# Antibody Fv variants against calmodulin

The target is calmodulin from *Anaeramoeba flamelloides*.

Target sequence: MSTGPTDEELKKAFDLIDTDGNGTLDETEIKKLFAQFGQELTDEEYKQMMSEVDTDGNGVIDFDEFKRMFRD

Starting Fv, with heavy (HC) and light (LC) chains each numbered sequentially: VH: EVQLQQSGTVLARPGASVKMSCKASGYTIRHYLTHWVKQRPGQGLEWIGTIFPLFSYTSYNQKFKGKAKLTAVTSASTAYMEVSSLTNEDSAVYYCTRQYILEPIGLDYWGQGTSVTVSS VL: DVLMTQTPLSLPVSLGDQASISCRSSQSLVNSDGINALEWYLQKPGQSPKLLIYKASNRHSGVPDRFSGSGSGTDFTLKISRVEAEDLGVYYCFQSILGHTFGGGTKLEIK

Here is the predicted structure of the unmutated complex.
Amino acid sequence: MSTGPTDEELKKAFDLIDTDGNGTLDETEIKKLFAQFGQELTDEEYKQMMSEVDTDGNGVIDFDEFKRMFRD
Amino acid sequence: EVQLQQSGTVLARPGASVKMSCKASGYTIRHYLTHWVKQRPGQGLEWIGTIFPLFSYTSYNQKFKGKAKLTAVTSASTAYMEVSSLTNEDSAVYYCTRQYILEPIGLDYWGQGTSVTVSS
Amino acid sequence: DVLMTQTPLSLPVSLGDQASISCRSSQSLVNSDGINALEWYLQKPGQSPKLLIYKASNRHSGVPDRFSGSGSGTDFTLKISRVEAEDLGVYYCFQSILGHTFGGGTKLEIK
């Protein structure tokens, strides 16, 4: 039994971060997420982070990737 | 139940290093920000830095860069902070606390603190 | 850097009094979504801090309704409608929209 968020909670969060509604989280939206918690993400830090989570290499995070990040 | 259990009191000499731990139970540390906060005796609270294991991300208050180092071992559910080159100014209680990344609801759980005393 | 100024530094009260604690930031704490990213914490003697209020006015789970937060932008207030002995300690405001800054604290104590 997972102690992480439900698919419904993840979808709600994803949709709130995905401000242009295109179904992916881009650099601007990820930086906004971090800024919400006082974390200023540099371009270099963003690229390092994406190398670890962007499994298909397309430069954005889709909902399936987002879910996998929280499904350990 | 959510709990953050910190390592015990440290008595150290100037110039040494101390590595303290923050063991989390009731949740996975991979999905949370873990912050570290300093409180000198009779003083207020001062943010040191943040670790977010999910993204291999750390961020530091400029004052503590080079002084504090944050790490985590997700399989052990434990975050660590190492404070180096100790001086009397480092004598303090150090807290760990968590923050949820999916909703900004604040620092909802805190460890009990690790007391560090630096004396000659 | 965002400066957080709390007043008063010490607030002596009698049990049952109303109490009001002010927090002023040097910059607006309104994020891009229009949310005031301001929190209040209570540290009782010998204990770690505990979250009371987030988003300026939202009570954390289990916090009694005699605690209320208000304000917007740069000026924020924590009110306690009737102080009880368990409310004594040091109150801190906190922001994390531009770095991470605690206010200097307000000690609530019996006069």

All structures and binding effects are model predictions, and experiments might show otherwise.

## HC P104A

If we introduce HC P104A, we see no change in predicted binding. Alanine rests against target F37 as proline does, suggesting that this CDR-H3 contact does not need the ring. HC R30 loses its salt bridge to target D72 without evident cost. The starting design remains the parent.

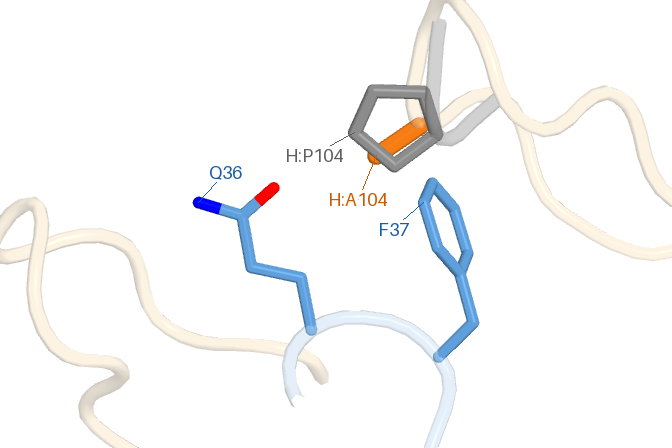
HC P104A beside target Q36 and F37, with the old side chain gray, the new one orange and target residues blue. Each close-up shows one of several predicted models, with close polar atoms joined by dashes; the text follows the consensus of the predictions, so the two can differ.

## HC L33D

Per the model, HC L33D probably impairs recognition of the target. The CDR-H1 leucine packs against target F37, whereas aspartate makes no stable contact, and HC T50 loses its hydrogen bond to target Q39. A charge is likely a poor match for this aromatic surface, and the parent is kept.

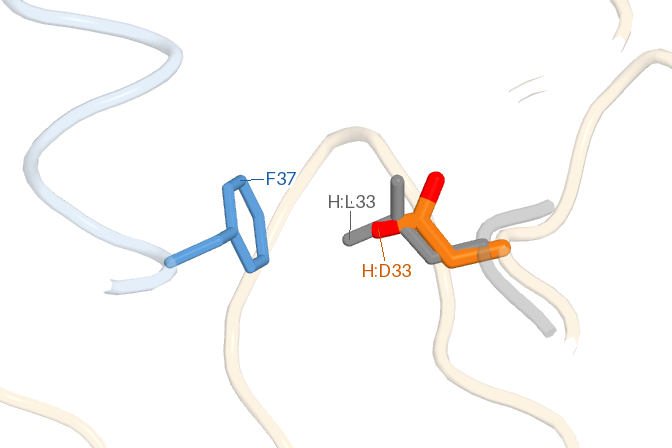
HC L33D near target F37.

## HC L54F

HC L54F leaves the Fv an equally good binder in the prediction. In CDR-H2, leucine touches target M69 and F70, while phenylalanine lies against E52, V53, R68 and M69. The new contacts may simply offset those lost. The mutation is not retained.

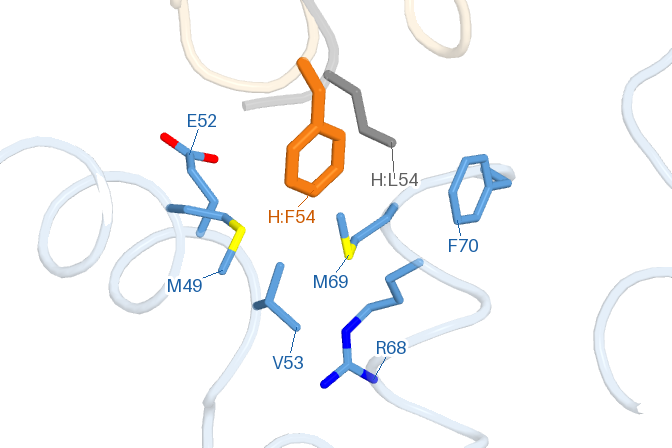
HC L54F with target M49, E52, V53, R68, M69 and F70.

## HC L102Y

Variant HC L102Y shows a loss in computed affinity and is dropped. The CDR-H3 leucine sits among target P5, A13, F66 and F70. The variant cannot be placed reliably, but a bulkier, hydroxyl-bearing ring may fit this nonpolar pocket poorly.

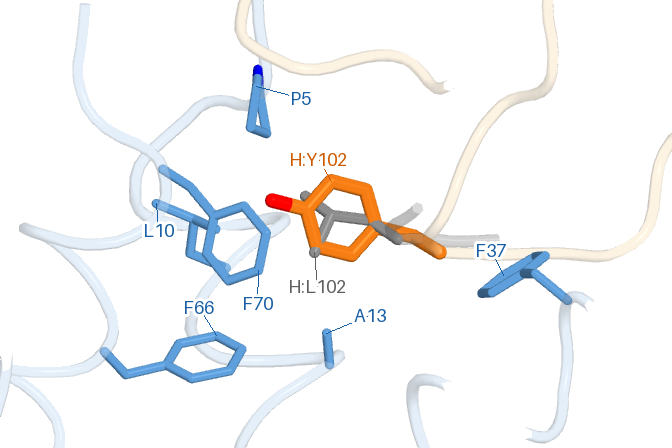
HC L102Y with target P5, L10, A13, F37, F66 and F70.

## HC Y57L + HC L102Y + LC S96A

With HC Y57L + HC L102Y + LC S96A in place, predicted binding is weaker than for the parent, which stays. In the parent, HC Y57 contacts target F34, Q39 and L41 and hydrogen-bonds to Q39, while LC S96 pairs with target G38 through the backbone. The variant's pose is uncertain. HC L102Y is unfavorable alone, so the other two mutations cannot be judged.

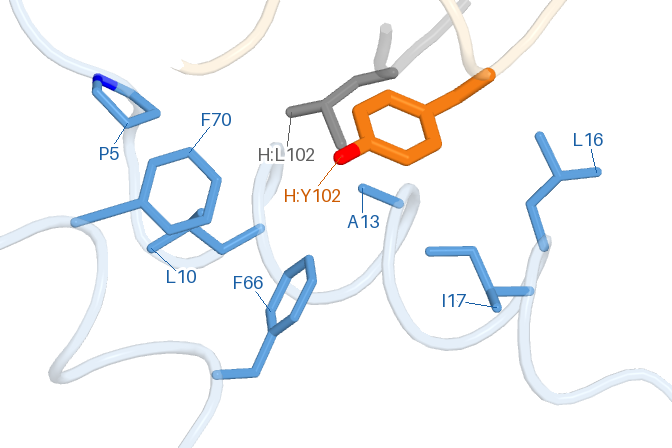
HC L102Y with target P5, L10, A13, L16, I17, F66 and F70.

## HC S59G

If we introduce HC S59G, modelled binding holds steady. Glycine gives up the CDR-H2 serine's hydrogen bond to target Q39, and HC T50 loses its own bond to that residue. Neither appears essential. The parent is unchanged.

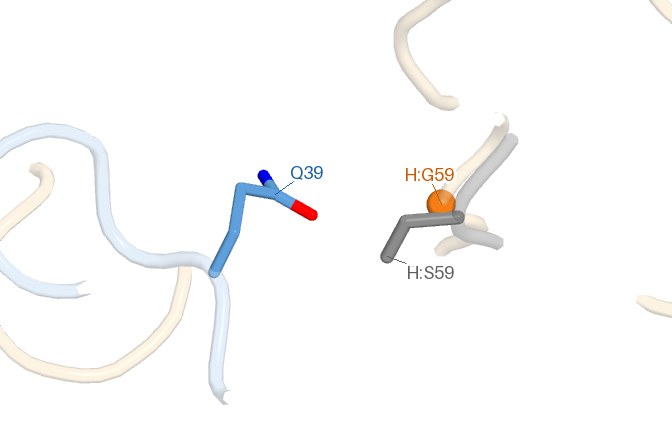
HC S59G beside target Q39.

## HC S59L + HC Y100F + LC S32R

Per the model, HC S59L + HC Y100F + LC S32R probably impairs recognition severely, and it is discarded. Leucine cannot form the HC S59 hydrogen bond to target Q39. In the parent, HC Y100 only grazes target P5 and F37, and LC S32 grazes target K32, which could repel an arginine. With three mutations and no dependable pose, the cause is unresolved.

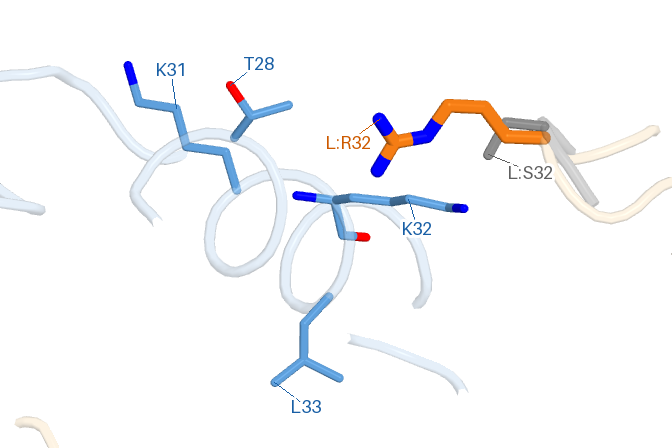
LC S32R, laid onto the parent's pose, with target T28, K31, K32 and L33.

## HC S56R + HC Y57G + LC G99Q

HC S56R + HC Y57G + LC G99Q yields a weaker predicted binder and is set aside. In the parent, HC S56 hydrogen-bonds to target E52 and LC G99 lies at the edge of target G38. Removing the HC Y57 ring from target F34, Q39 and L41 is a plausible cost, but that mutation is not isolated and the pose is unreliable.

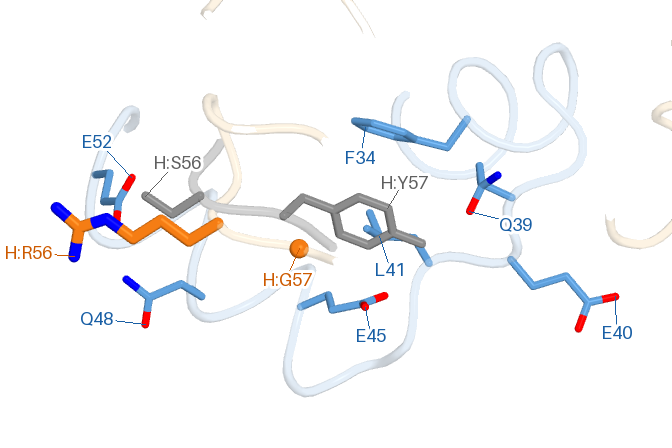
HC Y57G and HC S56R with target F34, Q39, E40, L41, E45, Q48 and E52.

## HC Q99V + HC I101L + LC S96N

Variant HC Q99V + HC I101L + LC S96N shows essentially no change in computed affinity. Both CDR-H3 positions still cover target F37, and HC L101 keeps target F70 while adding target L33. LC N96 preserves the bond to target G38, as expected of a backbone interaction. The main contacts survive, and the parent stays.

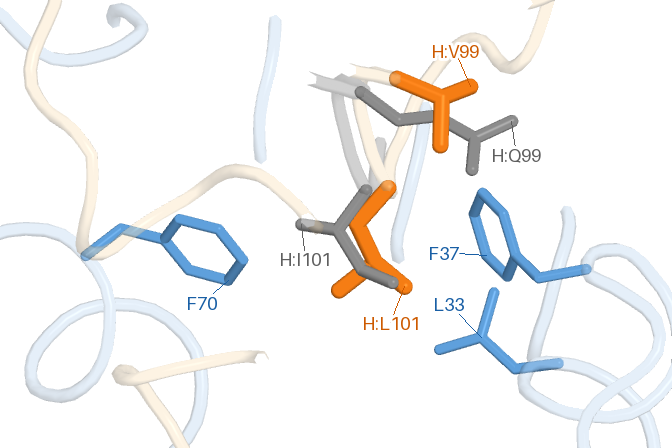
HC I101L and HC Q99V with target L33, F37 and F70.

## HC S56N

With HC S56N in place, predicted binding is about the same as for the parent. The serine's hydrogen bond to target E52 disappears, and asparagine only brushes target Q48, so that bond seems to contribute little. The mutation is not adopted.

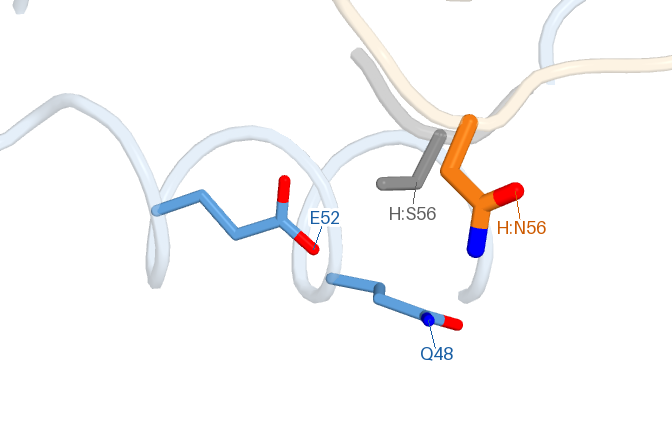
HC S56N near target Q48 and E52.

## HC Y100L

If we introduce HC Y100L, we see looser predicted binding, so the parent is kept. Both side chains make only marginal contact with the target, and HC S59 loses a bond to target Q39 that earlier seemed dispensable. The contacts do not explain the result, though tyrosine may help shape CDR-H3.

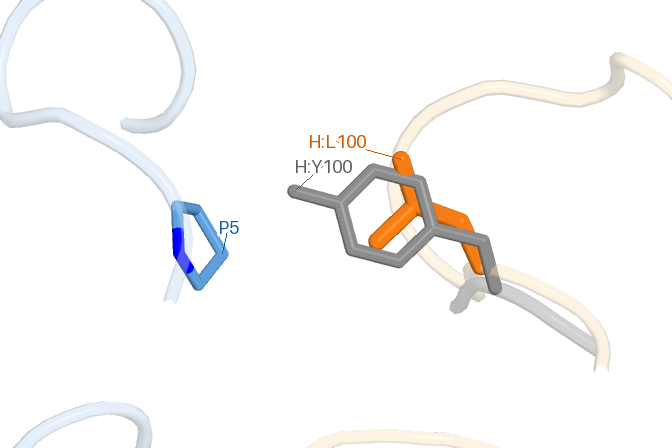
HC Y100L near target P5.

## HC L33F

Per the model, HC L33F probably enhances recognition, and this variant becomes the parent. Where leucine reaches only target F37, phenylalanine spans F34, F37 and Q39. HC I101 also gains target F34, although HC F52 loses it and HC T50 lets go of target Q39. Together with the aspartate result, this suggests that the site rewards broad hydrophobic coverage.

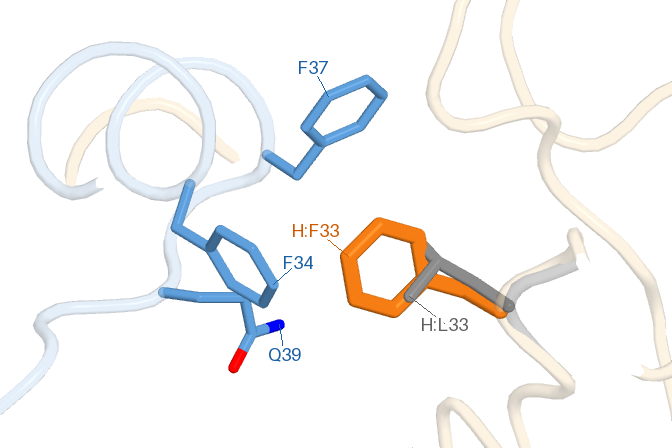
HC L33F with target F34, F37 and Q39.

## HC L102S

HC L102S makes the Fv a much weaker binder in the prediction and is dropped. Leucine contacts target A13 and F70 in the current parent, while the variant has no trustworthy pose. A small polar serine probably leaves the hydrophobic pocket unfilled.

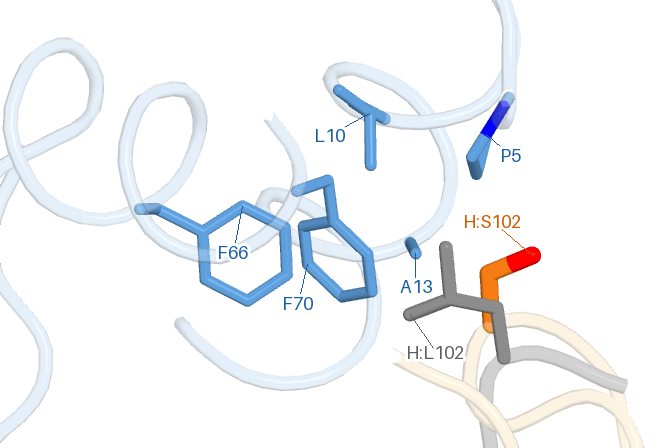
HC L102S with target P5, L10, A13, F66 and F70.

## LC H100L

Variant LC H100L shows a gain in computed affinity and becomes the parent. The CDR-L3 histidine touches target G38 and hydrogen-bonds to Q39 and the F37 backbone, whereas leucine hardly reaches the target. However, HC T50 regains its packing and hydrogen bond with target Q39, and HC F52 returns to target F34. The benefit may therefore be indirect, with neighboring residues settling better.

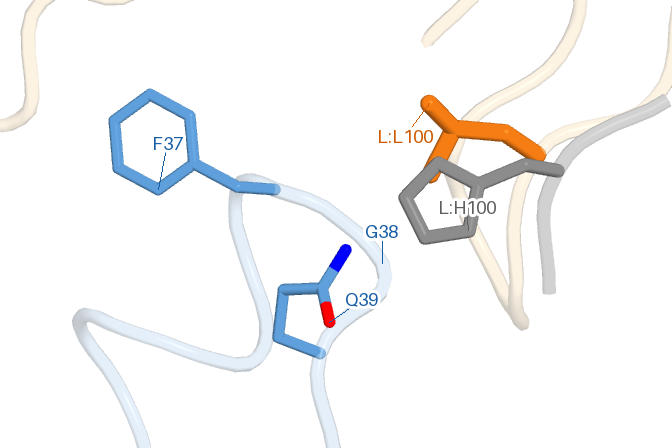
LC H100L with target F37, G38 and Q39.

## HC T58I + LC N58I + LC I97V

With HC T58I + LC N58I + LC I97V in place, modelled binding roughly matches the parent's. Before and after, HC position 58 skims target E45, LC position 97 skims target A35 and G38, and LC position 58 makes no lasting contact. These peripheral changes are not carried forward.

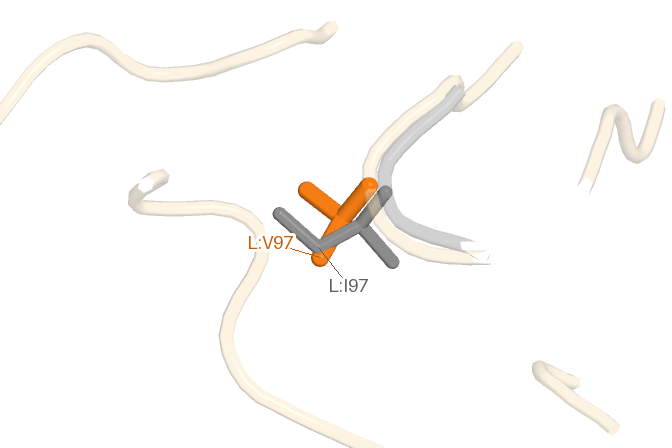
LC I97V, with no target residue close enough to be drawn.

## HC T28I + HC F52L + HC S56Y

If we introduce HC T28I + HC F52L + HC S56Y, we see tighter predicted binding, and all three enter the parent. HC I28 packs against target T3, where threonine only brushed D72. HC L52 keeps the contact with target F34. HC Y56 lies on target E52 and V53, replacing a serine that has no stable contact in the preceding parent. HC Y57 gains target M49 and HC L102 regains target P5, while HC T50 again loses target Q39. Wider packing may explain the gain, but no single mutation can be credited.

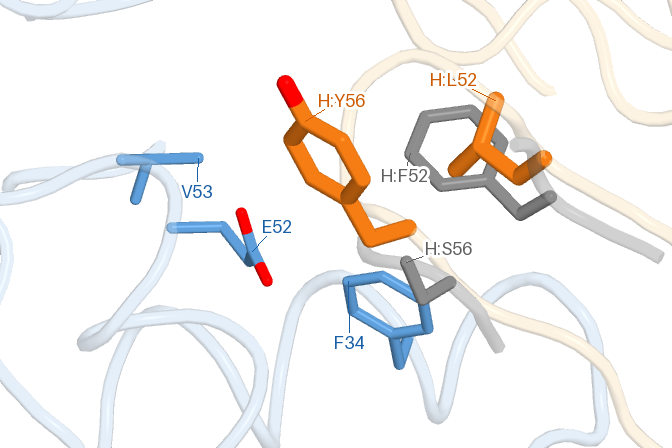
HC S56Y and HC F52L with target F34, E52 and V53.

## HC L102Y

Per the model, HC L102Y probably impairs recognition sharply in this parent, and leucine is kept. Tyrosine retains target A13 and F70 and adds I17 and F66, but loses P5. Meanwhile, HC I101 loses target F70, HC H31 loses its bond to the F70 backbone, and HC Y57 loses target M49. The larger ring seems to enter the pocket at its neighbors' expense.

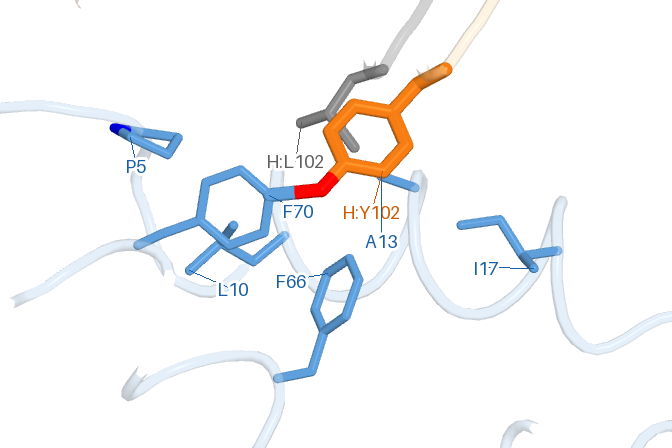
HC L102Y with target P5, L10, A13, I17, F66 and F70.

## Final design and target preferences

The best design carries HC T28I + HC L33F + HC F52L + HC S56Y + LC H100L. Its interface is modelled with confidence, and it is predicted to bind far better than the starting Fv.

Final sequence: VH: EVQLQQSGTVLARPGASVKMSCKASGYIIRHYFTHWVKQRPGQGLEWIGTILPLFYYTSYNQKFKGKAKLTAVTSASTAYMEVSSLTNEDSAVYYCTRQYILEPIGLDYWGQGTSVTVSS VL: DVLMTQTPLSLPVSLGDQASISCRSSQSLVNSDGINALEWYLQKPGQSPKLLIYKASNRHSGVPDRFSGSGSGTDFTLKISRVEAEDLGVYYCFQSILGLTFGGGTKLEIK

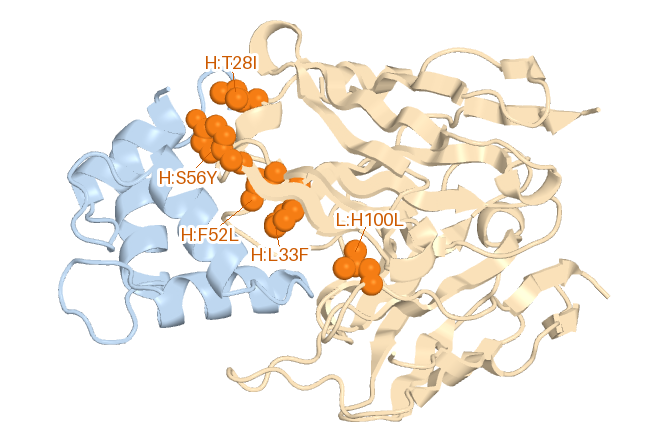
The final complex, with the target pale blue, the binder pale orange and side chains that differ from the start as orange spheres.

The predictions favor close-fitting hydrophobic coverage of target F34, F37, M69 and F70. The clearest preferences are phenylalanine at HC 33, against target F34, F37 and Q39, and leucine at HC 102, against target P5, A13 and F70. HC I101 adds nonpolar packing across target F37 and F70. CDR-H2 extends the coverage with leucines at 52 and 54 and aromatics at 55 to 57, reaching target M49, V53 and M69, although not all of these are tested singly.

Polar contacts persist from HC R30 and H31 to the backbone of target M69 and F70, from HC Y57 and S59 to target Q39, from LC D33 to target K32, and from the CDR-L3 backbone to target G38. Some hydrogen bonds appear expendable, however, and leucine is favored over the hydrogen-bonding histidine at LC 100. The predictions argue against aspartate at HC 33, against the small polar serine or the bulky tyrosine at HC 102, and against replacing HC Y100 with leucine, despite its slight direct contact.